Fitting an antibody to a greasy patch with an acidic rim

The site on this PRD domain-containing protein from Enterobacterales posed a mixed chemical problem: hydrophobic side chains on its helices lay beside loops rich in glutamate. A binder had to cover nonpolar surface without burying charges unpaired. All structures and binding changes here were predicted by a model, not observed.

Target: MAFIRTLLEGRNITPNAVQEQMLTSHVRAMAHRSLTGEPLPEVEESLFEEISADSLEMAKAVVEQFGNLPVEEAWLLSVHFEVAKDNL

Starting antibody Fv: VH: EVQLVQSGAEVKKPGESLKISCKGSGYTFTSYNLHWVRQAPGQRLEWMGSIRVKTGETAYNQKFKDRFVFSLDTSVSTAYLQISSLKAEDTAVYYCARKHLLGLAYWGQGTTVTVSS VL: DIQMTQSPSSVSASVGDRVTITCSASQGIYQFVNWYQQKPGKAPKLLIYHAAILHSGVPSRFSGSGSGTDFTLTISSLQPEDFATYYCQYFGSKVSTFGGGTKLEIK

Structure prediction before any mutation:
């Protein structure tokens, strides 16, 4: 979470309390899949085509921190970053 | 403000055709996909299909492959649903909706179609 | 084809109650489930997408959970404006399916 907070601060993105709770829950699920090897179901990239490049880049950086997660994890995580971008 | 404004109510006879319009405003029309959803009186929502506005690529619910055609005029930021050979069971409210992330966040007001002899 | 079976078909509840609505998919769909609220004569309103993500502007008393085949929408403390019909939706890239709806009525 500290790494994610640093990335968000660098782009002036502040999740609200509900968004932070949902993001934390998602990251816990990623950690569980990384530790156990539990697979992520097949996910179609086309569902994520409207995600901004910077949200996807942030998500890819986080996924790289785990070292053993597939790129689909970045697509799913990027939704949480994108939702947070419009907070005042 | 994102808005989808649909054409007005239609009263038709079996065998006729109609074309419902859905005009998008307040956003870049070609950046987001549109979906068509119908609802017969007292019934559930029914997904009819989608159109990828950037490319014109369509996906239809198998049930609606025959008489239902989605199309676009991007020069006026408008999507269309054309229904041919109308039947009484086509009586419904027809909605257009715009995708936002993984859900349909923006909906038109609906177009009521009544098909009766 | 993916079927979405929603239950109950109707529920009566009082203001302040905790209400739970369920939706079951005929096969695993991970978390690609949305929830909508619809009032008579109105277009549906998106509440939850991707099983648990709260759409912008939706009150936090609404929450969603589930993965795989079984999904739940919960209203933690029912308000007068929450009496409506609720739909779940499988949201895939090329296909989508709505559940049968749950009518939430005043007890």
């Amino acid at each position: 979470m500290a790494f994610i907070r640093t990335l968000l601060e660098g782009r002036n993105i502040t999740p609200n309390a509900v968004q932070e709770q949902m993001l934390t829950s998602h990251v816990r699920a990623m950690a569980h899949r990384s530790l156990t090897g539990e697979p992520l179901p097949e996910v179609e990239e086309s569902l994520f085509e409207e995600i901004s490049a910077d949200s996807l880049e942030m998500a890819k950086a986080v996924v790289e921190q785990f070292g053993n997660l597939p790129v689909e994890e970045a697509w799913l995580l990027s939704v949480h970053f994108e939702v947070a971008k419009d907070n005042l | 403000e994102v808005q989808l404004v649909q054409s007005g109510a239609e009263v038709k006879k079996p065998g006729e055709s109609l074309k419902i319009s859905c005009k998008g405003s307040g956003y870049t029309f070609t950046s987001y996909n549109l979906h068509w959803v119908r609802q017969a009186p007292g019934q559930r929502l029914e997904w009819m299909g989608s159109i990828r506005v950037k490319t014109g690529e369509t996906a239809y619910n198998q049930k609606f492959k025959d008489r239902f055609v989605f199309s676009l005029d991007t020069s006026v930021s408008t999507a269309y649903l054309q229904i041919s050979s109308l039947k009484a069971e086509d009586t419904a409210v027809y909605y257009c909706a715009r995708k936002h992330l993984l859900g349909l966040a923006y909906w038109g007001q609906g177009t009521t179609v009544t098909v009766s002899s | 084809d993916i079927q979405m079976t929603q239950s109950p078909s109707s529920v009566s509840a009082s203001v302040g109650d905790r209400v739970t609505i369920t939706c079951s998919a005929s096969q695993g769909i991970y978390q690609f489930v949305n929830w909508y609220q619809q009032k008579p004569g109105k277009a549906p309103k998106l509440l939850i997408y991707h099983a648990a993500i709260l759409h912008s502007g939706v009150p936090s008393r609404f929450s969603g959970s589930g993965s795989g085949t079984d999904f739940t929408l919960t209203i933690s403390s029912l308000q007068p404006e929450d009496f409506a019909t609720y739909y779940c939706q499988y949201f895939g890239s090329k296909v989508s399916t709505f559940g049968g709806g749950t009518k939430l009525e005043i007890k």

Numbering is sequential along each chain. Antibody residues are marked VH or VL, and unmarked residues are the target's. Each trial edited the incumbent, the best design so far, and was compared with it.

Trial 1 made VH Ser31Asp and VL Ala52Gly, and scored about level with the starting design, which stayed. VH 31 had no stable contact in either form, and VL 52 only grazed Met22, so little was at stake.

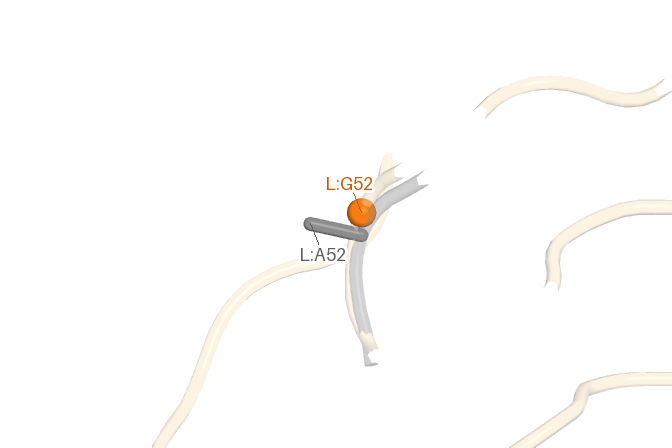
VL Ala52Gly, with no target residue near enough to draw; close-ups show old side chains in gray, new ones in orange and target residues in blue. These views use one predicted model apiece and draw its polar contacts as dashes; the text follows the consensus of the predictions, so the two can differ.

Trial 2 combined VH Arg52Ser, VH Leu101Phe and VL Tyr30Glu, and ranked worse. The original residues had supplied a salt bridge to Glu49, packing on Val79 and Glu82, and cover for Leu40, Pro41 and Leu76, respectively. The variant could not be placed reliably, leaving the cause open.

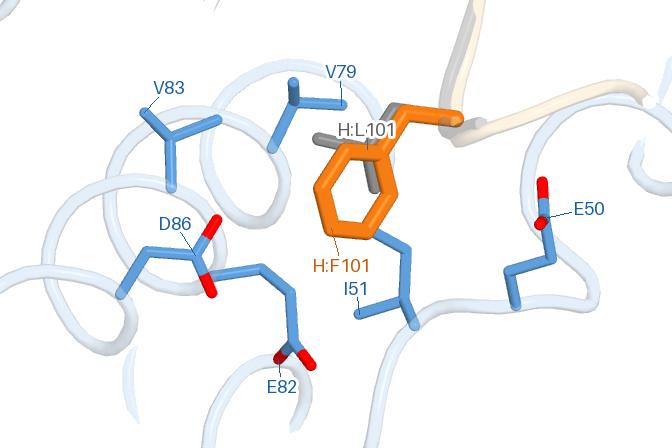
VH Leu101Phe among target Glu50, Val79 and Glu82.

With VH Arg52Asn and VL Leu54Tyr, trial 3 left predicted affinity about unchanged. The asparagine gave up the Glu49 salt bridge, and the tyrosine kept Val18 but lost Met22. Those contacts appeared dispensable, though the incumbent stayed.

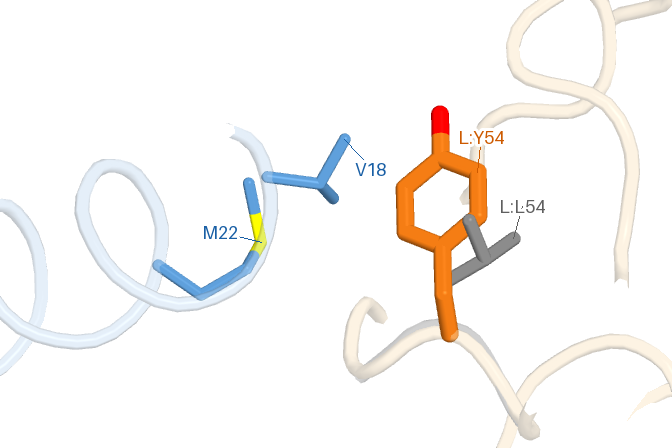
VL Leu54Tyr beside target Val18 and Met22.

Trial 4 introduced VH Tyr32Ile, VH Leu102Arg, VL Tyr49Phe and VL Gly92Ser, giving a poorer predicted binder. Its pose was uncertain. VH Leu102 had rested on Leu47, Phe48 and Val79, plausibly a costly place for a charge, but no edit was tested alone.

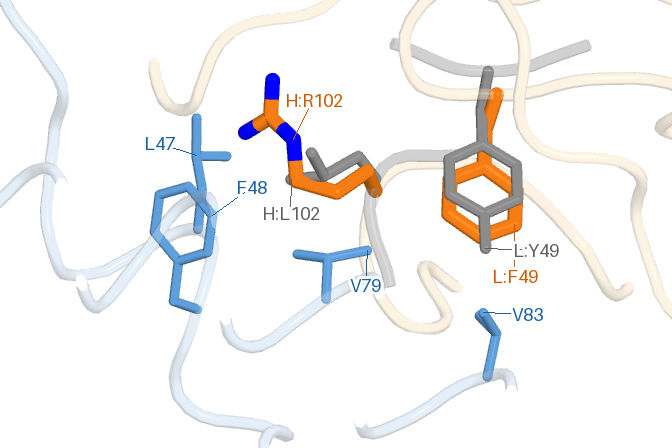
VH Leu102Arg and VL Tyr49Phe near target Leu47, Phe48, Val79 and Val83.

Trial 5, VH His100Ser with VL Ile53Phe, scored above the incumbent and replaced it. VH 100 only brushed Glu50 either way. The phenylalanine kept Met22 and His80 and added Val79, suggesting that a broad ring covered these helices better. Elsewhere, VL Phe32 gained Phe48 and VL Leu54 lost Val18.

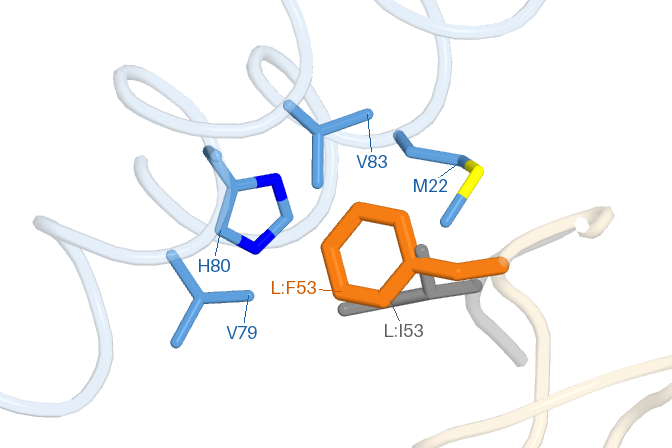
VL Ile53Phe against target Met22, Val79 and His80.

VH Ser100His and VL Ser93Ala ranked about even in trial 6 and were not adopted. The alanine lost a hydrogen bond to Glu44 but still packed on Glu44 and Leu47. Restoring the histidine at no net cost hinted that VL Phe53 explained the previous gain, although these edits could have offset each other.

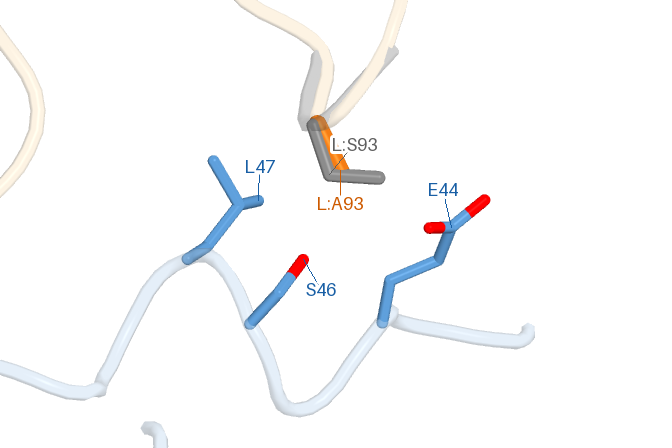
VL Ser93Ala beside target Glu44, Ser46 and Leu47.

Trial 7 tried VH Ser31Phe, VH Leu102Thr and VL Phe32Tyr, and predicted affinity was far lower. No dependable pose emerged. VH Leu102 and VL Phe32 had both covered Leu47 and Phe48, so bringing hydroxyls to that greasy surface may have been costly.

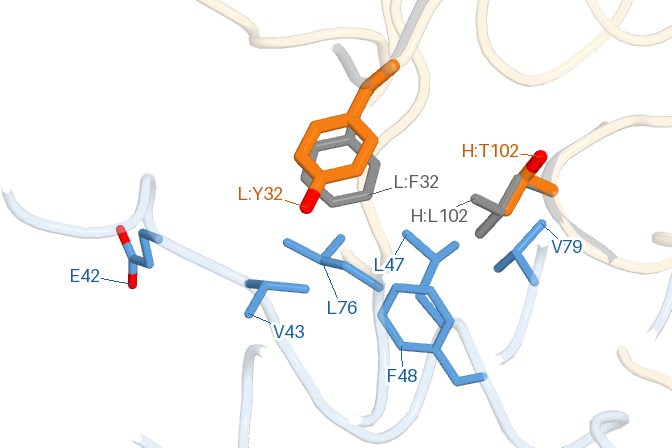
VL Phe32Tyr and VH Leu102Thr around target Val43, Leu47 and Phe48.

In trial 8, VH Lys99Phe, VL Tyr30Gly, VL Phe53Tyr and VL Phe91Leu ranked far worse. The lysine had bonded to the Leu47 backbone and paired with Glu50, which phenylalanine's side chain cannot do. Each VL edit also altered a packing ring, and without a trustworthy pose the effects were inseparable.

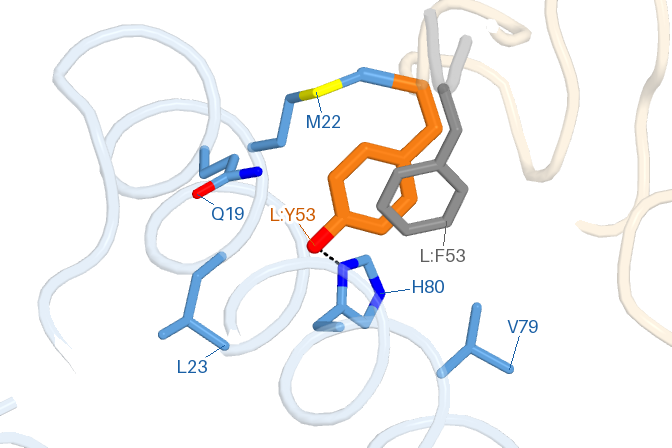
VL Phe53Tyr near target Met22, Val79 and His80.

Trial 9 brought together VH Ser31Asp, VL Tyr30Met, VL Ala52Gly and VL Ser93Ala, a better predicted binder that became the incumbent. The methionine kept only Pro41 of the tyrosine's partners, and the Glu44 hydrogen bond disappeared, while VH Leu102 picked up Val79 and VL Phe53 reached Gln19. Only the methionine had not appeared in a neutral trial, but its contacts did not explain the gain.

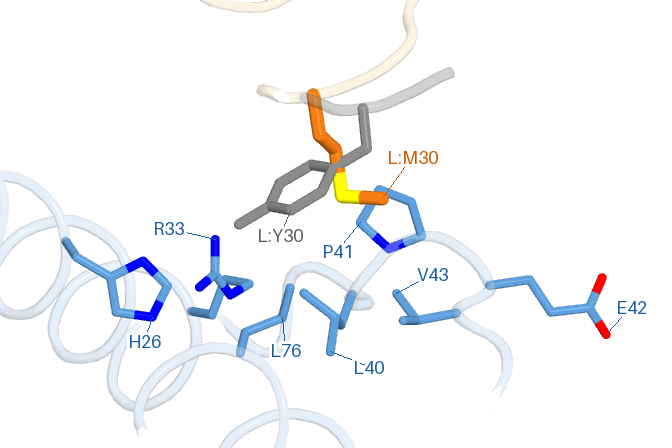
VL Tyr30Met near target Leu40, Pro41 and Leu76.

The edits of trial 10, VH Tyr32Arg, VH Lys99Arg and VH Ser100Asn, were expected to help and were carried forward. VH Arg32 added a salt bridge to the packing that tyrosine had made on Glu50. VH Arg99 kept the Leu47 backbone bond and paired with Glu49 as well as Glu50, while VH Asn100 stayed peripheral. Arginine's broad, charged tip probably suited the adjacent carboxylates, though neither arginine was tested separately.

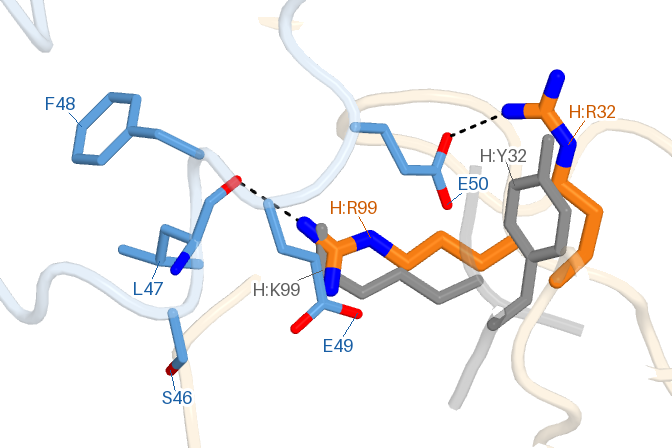
VH Lys99Arg and VH Tyr32Arg facing target Leu47, Glu49 and Glu50.

Trial 11 made VH Arg32Pro, VL Tyr49Phe and VL Ala93Leu, and scored below the incumbent. Proline lost the Glu50 salt bridge, and VH Asn33 lost its hydrogen bond to Glu49. VL 49 still packed on Val83. The leucine's new Ser46 contact and backbone bond to Glu44 apparently did not compensate.

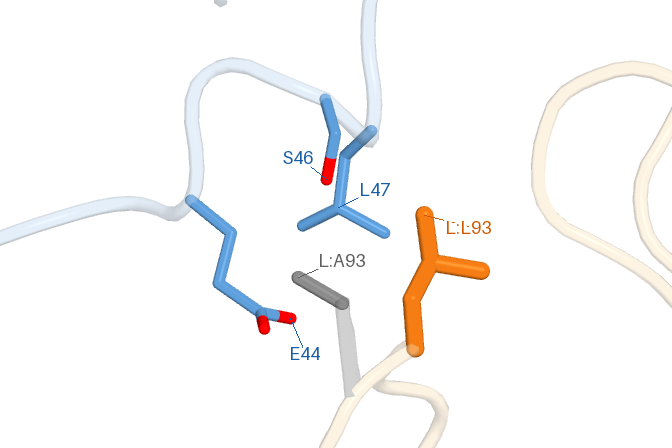
VL Ala93Leu beside target Glu44, Ser46 and Leu47.

VH Arg99Gly, VH Asn100Glu, VH Leu101Arg and VL Gly52Arg made trial 12 a far poorer predicted binder. Glycine surrendered the Leu47 bond and the bridges to Glu49 and Glu50, and VH Arg32 lost its bridge too. VH Arg101 paired with Glu82 and Asp86 but left Glu50 and Ile51. Charge pairs elsewhere seemed no substitute for holding the acidic loop.

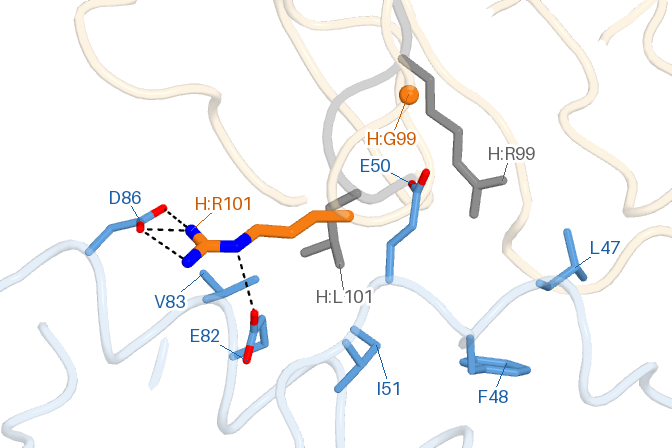
VH Leu101Arg and VH Arg99Gly near target Glu50, Glu82 and Asp86.

Trial 13 carried VH Arg99Lys, VH Leu101Gln, VL Met30Glu and VL Phe91Val, and ranked much worse. Lysine kept the Leu47 backbone bond, but neither it nor VH Arg32 formed a salt bridge. The glutamine held only Glu82, the glutamate only Pro41, and the valine scarcely reached Leu47. Charge pairing and packing had eroded together.

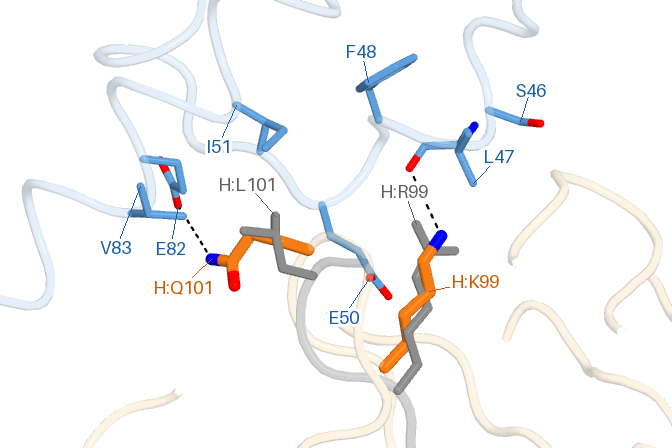
VH Leu101Gln and VH Arg99Lys near target Leu47, Glu50 and Glu82.

Predicted affinity was much lower in trial 14, with VH Arg32Gly, VH Leu101Ile, VL Phe91Ile and VL Gly92Ser. Glycine removed a Glu50 salt bridge, and VL Ile91 largely withdrew from Leu47. VH Ile101 shifted from Glu50 and Ile51 toward Val83, losing its backbone bond, so shape may have mattered as well as greasiness.

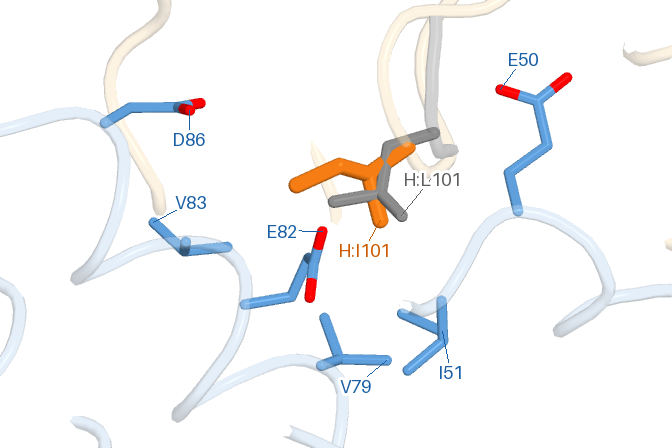
VH Leu101Ile among target Glu50, Ile51, Glu82 and Val83.

Trial 15 used VH Arg99Asn, VH Leu101Tyr and VL Gly52Pro, and scored far below the incumbent. No reliable pose was found. Short, neutral asparagine could not reproduce the arginine's salt bridges, but the bulkier tyrosine or rigid proline might also have hurt.

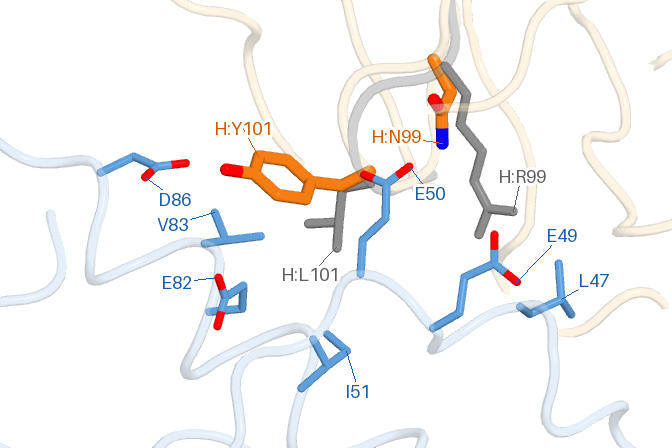
VH Leu101Tyr and VH Arg99Asn, laid onto the earlier design's pose, near target Glu49, Glu50 and Glu82.

Together, VH Arg99Lys, VH Asn100His and VL Phe53Ile were expected to hurt greatly in trial 16. Lysine kept Leu47 and Glu50 but missed Glu49, and isoleucine kept His80 and Val83 but lost Gln19 and Met22. VH Leu101 also stopped packing on Glu50 and Ile51. Undoing parts of earlier gains supported both the arginine and the ring, without separating them.

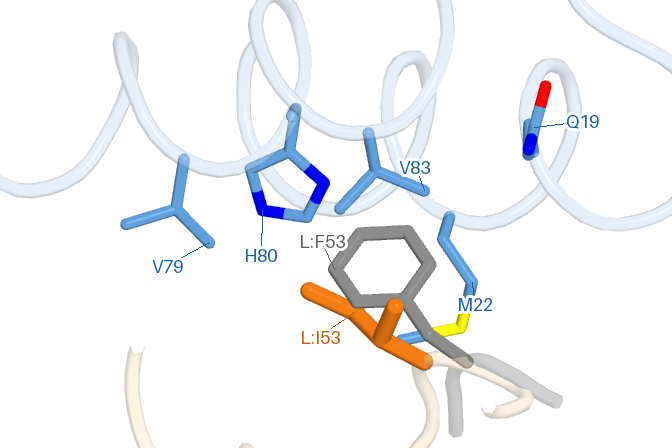
VL Phe53Ile near target Gln19, Met22, His80 and Val83.

Trial 17 combined VH Leu102Gln, VL Met30Glu, VL Tyr49Trp and VL Phe91Trp, and ranked far worse. The glutamate bonded to His26 and paired with Arg33, and both tryptophans packed against the target. However, the glutamine abandoned Leu47 and Val79, and VH Arg99 lost its hold on the Leu47 backbone and Glu49. These central losses probably outweighed the peripheral gains.

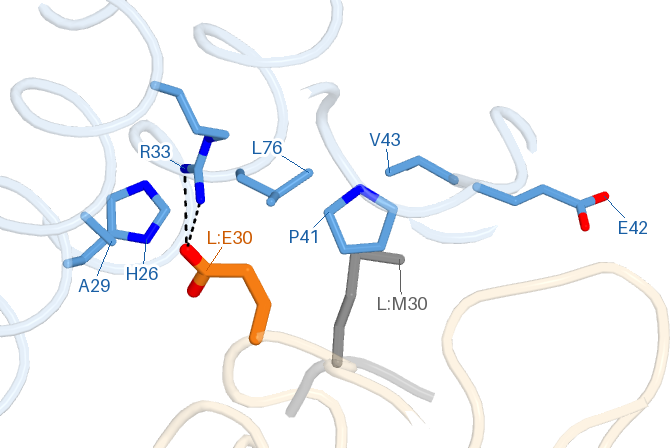
VL Met30Glu near target His26, Arg33 and Pro41.

The design from trial 10 was the overall best, ranking far better than the start, with a confidently predicted interface. It carried VH Ser31Asp, VH Tyr32Arg, VH Lys99Arg, VH His100Asn, VL Tyr30Met, VL Ala52Gly, VL Ile53Phe and VL Ser93Ala.

Final design: VH: EVQLVQSGAEVKKPGESLKISCKGSGYTFTDRNLHWVRQAPGQRLEWMGSIRVKTGETAYNQKFKDRFVFSLDTSVSTAYLQISSLKAEDTAVYYCARRNLLGLAYWGQGTTVTVSS VL: DIQMTQSPSSVSASVGDRVTITCSASQGIMQFVNWYQQKPGKAPKLLIYHAGFLHSGVPSRFSGSGSGTDFTLTISSLQPEDFATYYCQYFGAKVSTFGGGTKLEIK

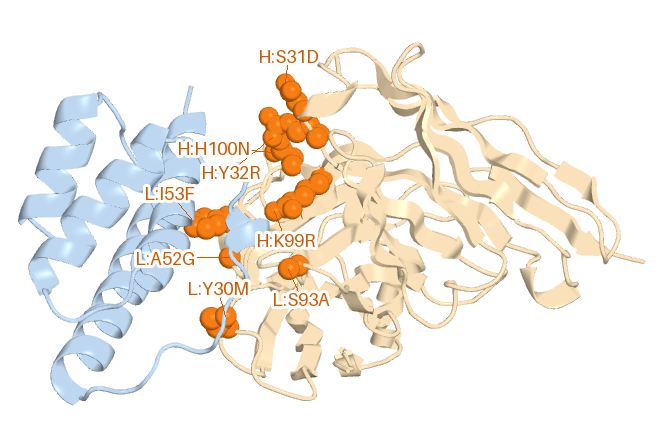
The final complex, with the target pale blue, the binder pale orange and side chains that differ from the start as orange spheres.

For this target, the predictions favored positive charge aimed at Glu49 and Glu50, with arginine at VH 32 and VH 99, the latter also bonding to the Leu47 backbone. Beside that, they favored nonpolar cover: VH Leu101 over Glu50, Ile51 and Glu82, VH Leu102 over Leu47 and Val79, VL Phe32 and VL Phe91 around Leu47, and VL Phe53 across Met22, His80 and Val83. Methionine at VL 30 suited the surface at Pro41 and Leu76, while the VH Arg52 salt bridge and the VL Ser93 hydrogen bond seemed optional.

The predictions argued against polar side chains at VH 102, glutamate at VL 30, removing the charge at VH 99, and replacing VH Leu101 or VL Phe91, though each was only tested alongside other edits. Above all, they disfavored trading the hold on Leu47, Glu49 and Glu50 for new contacts at the edges.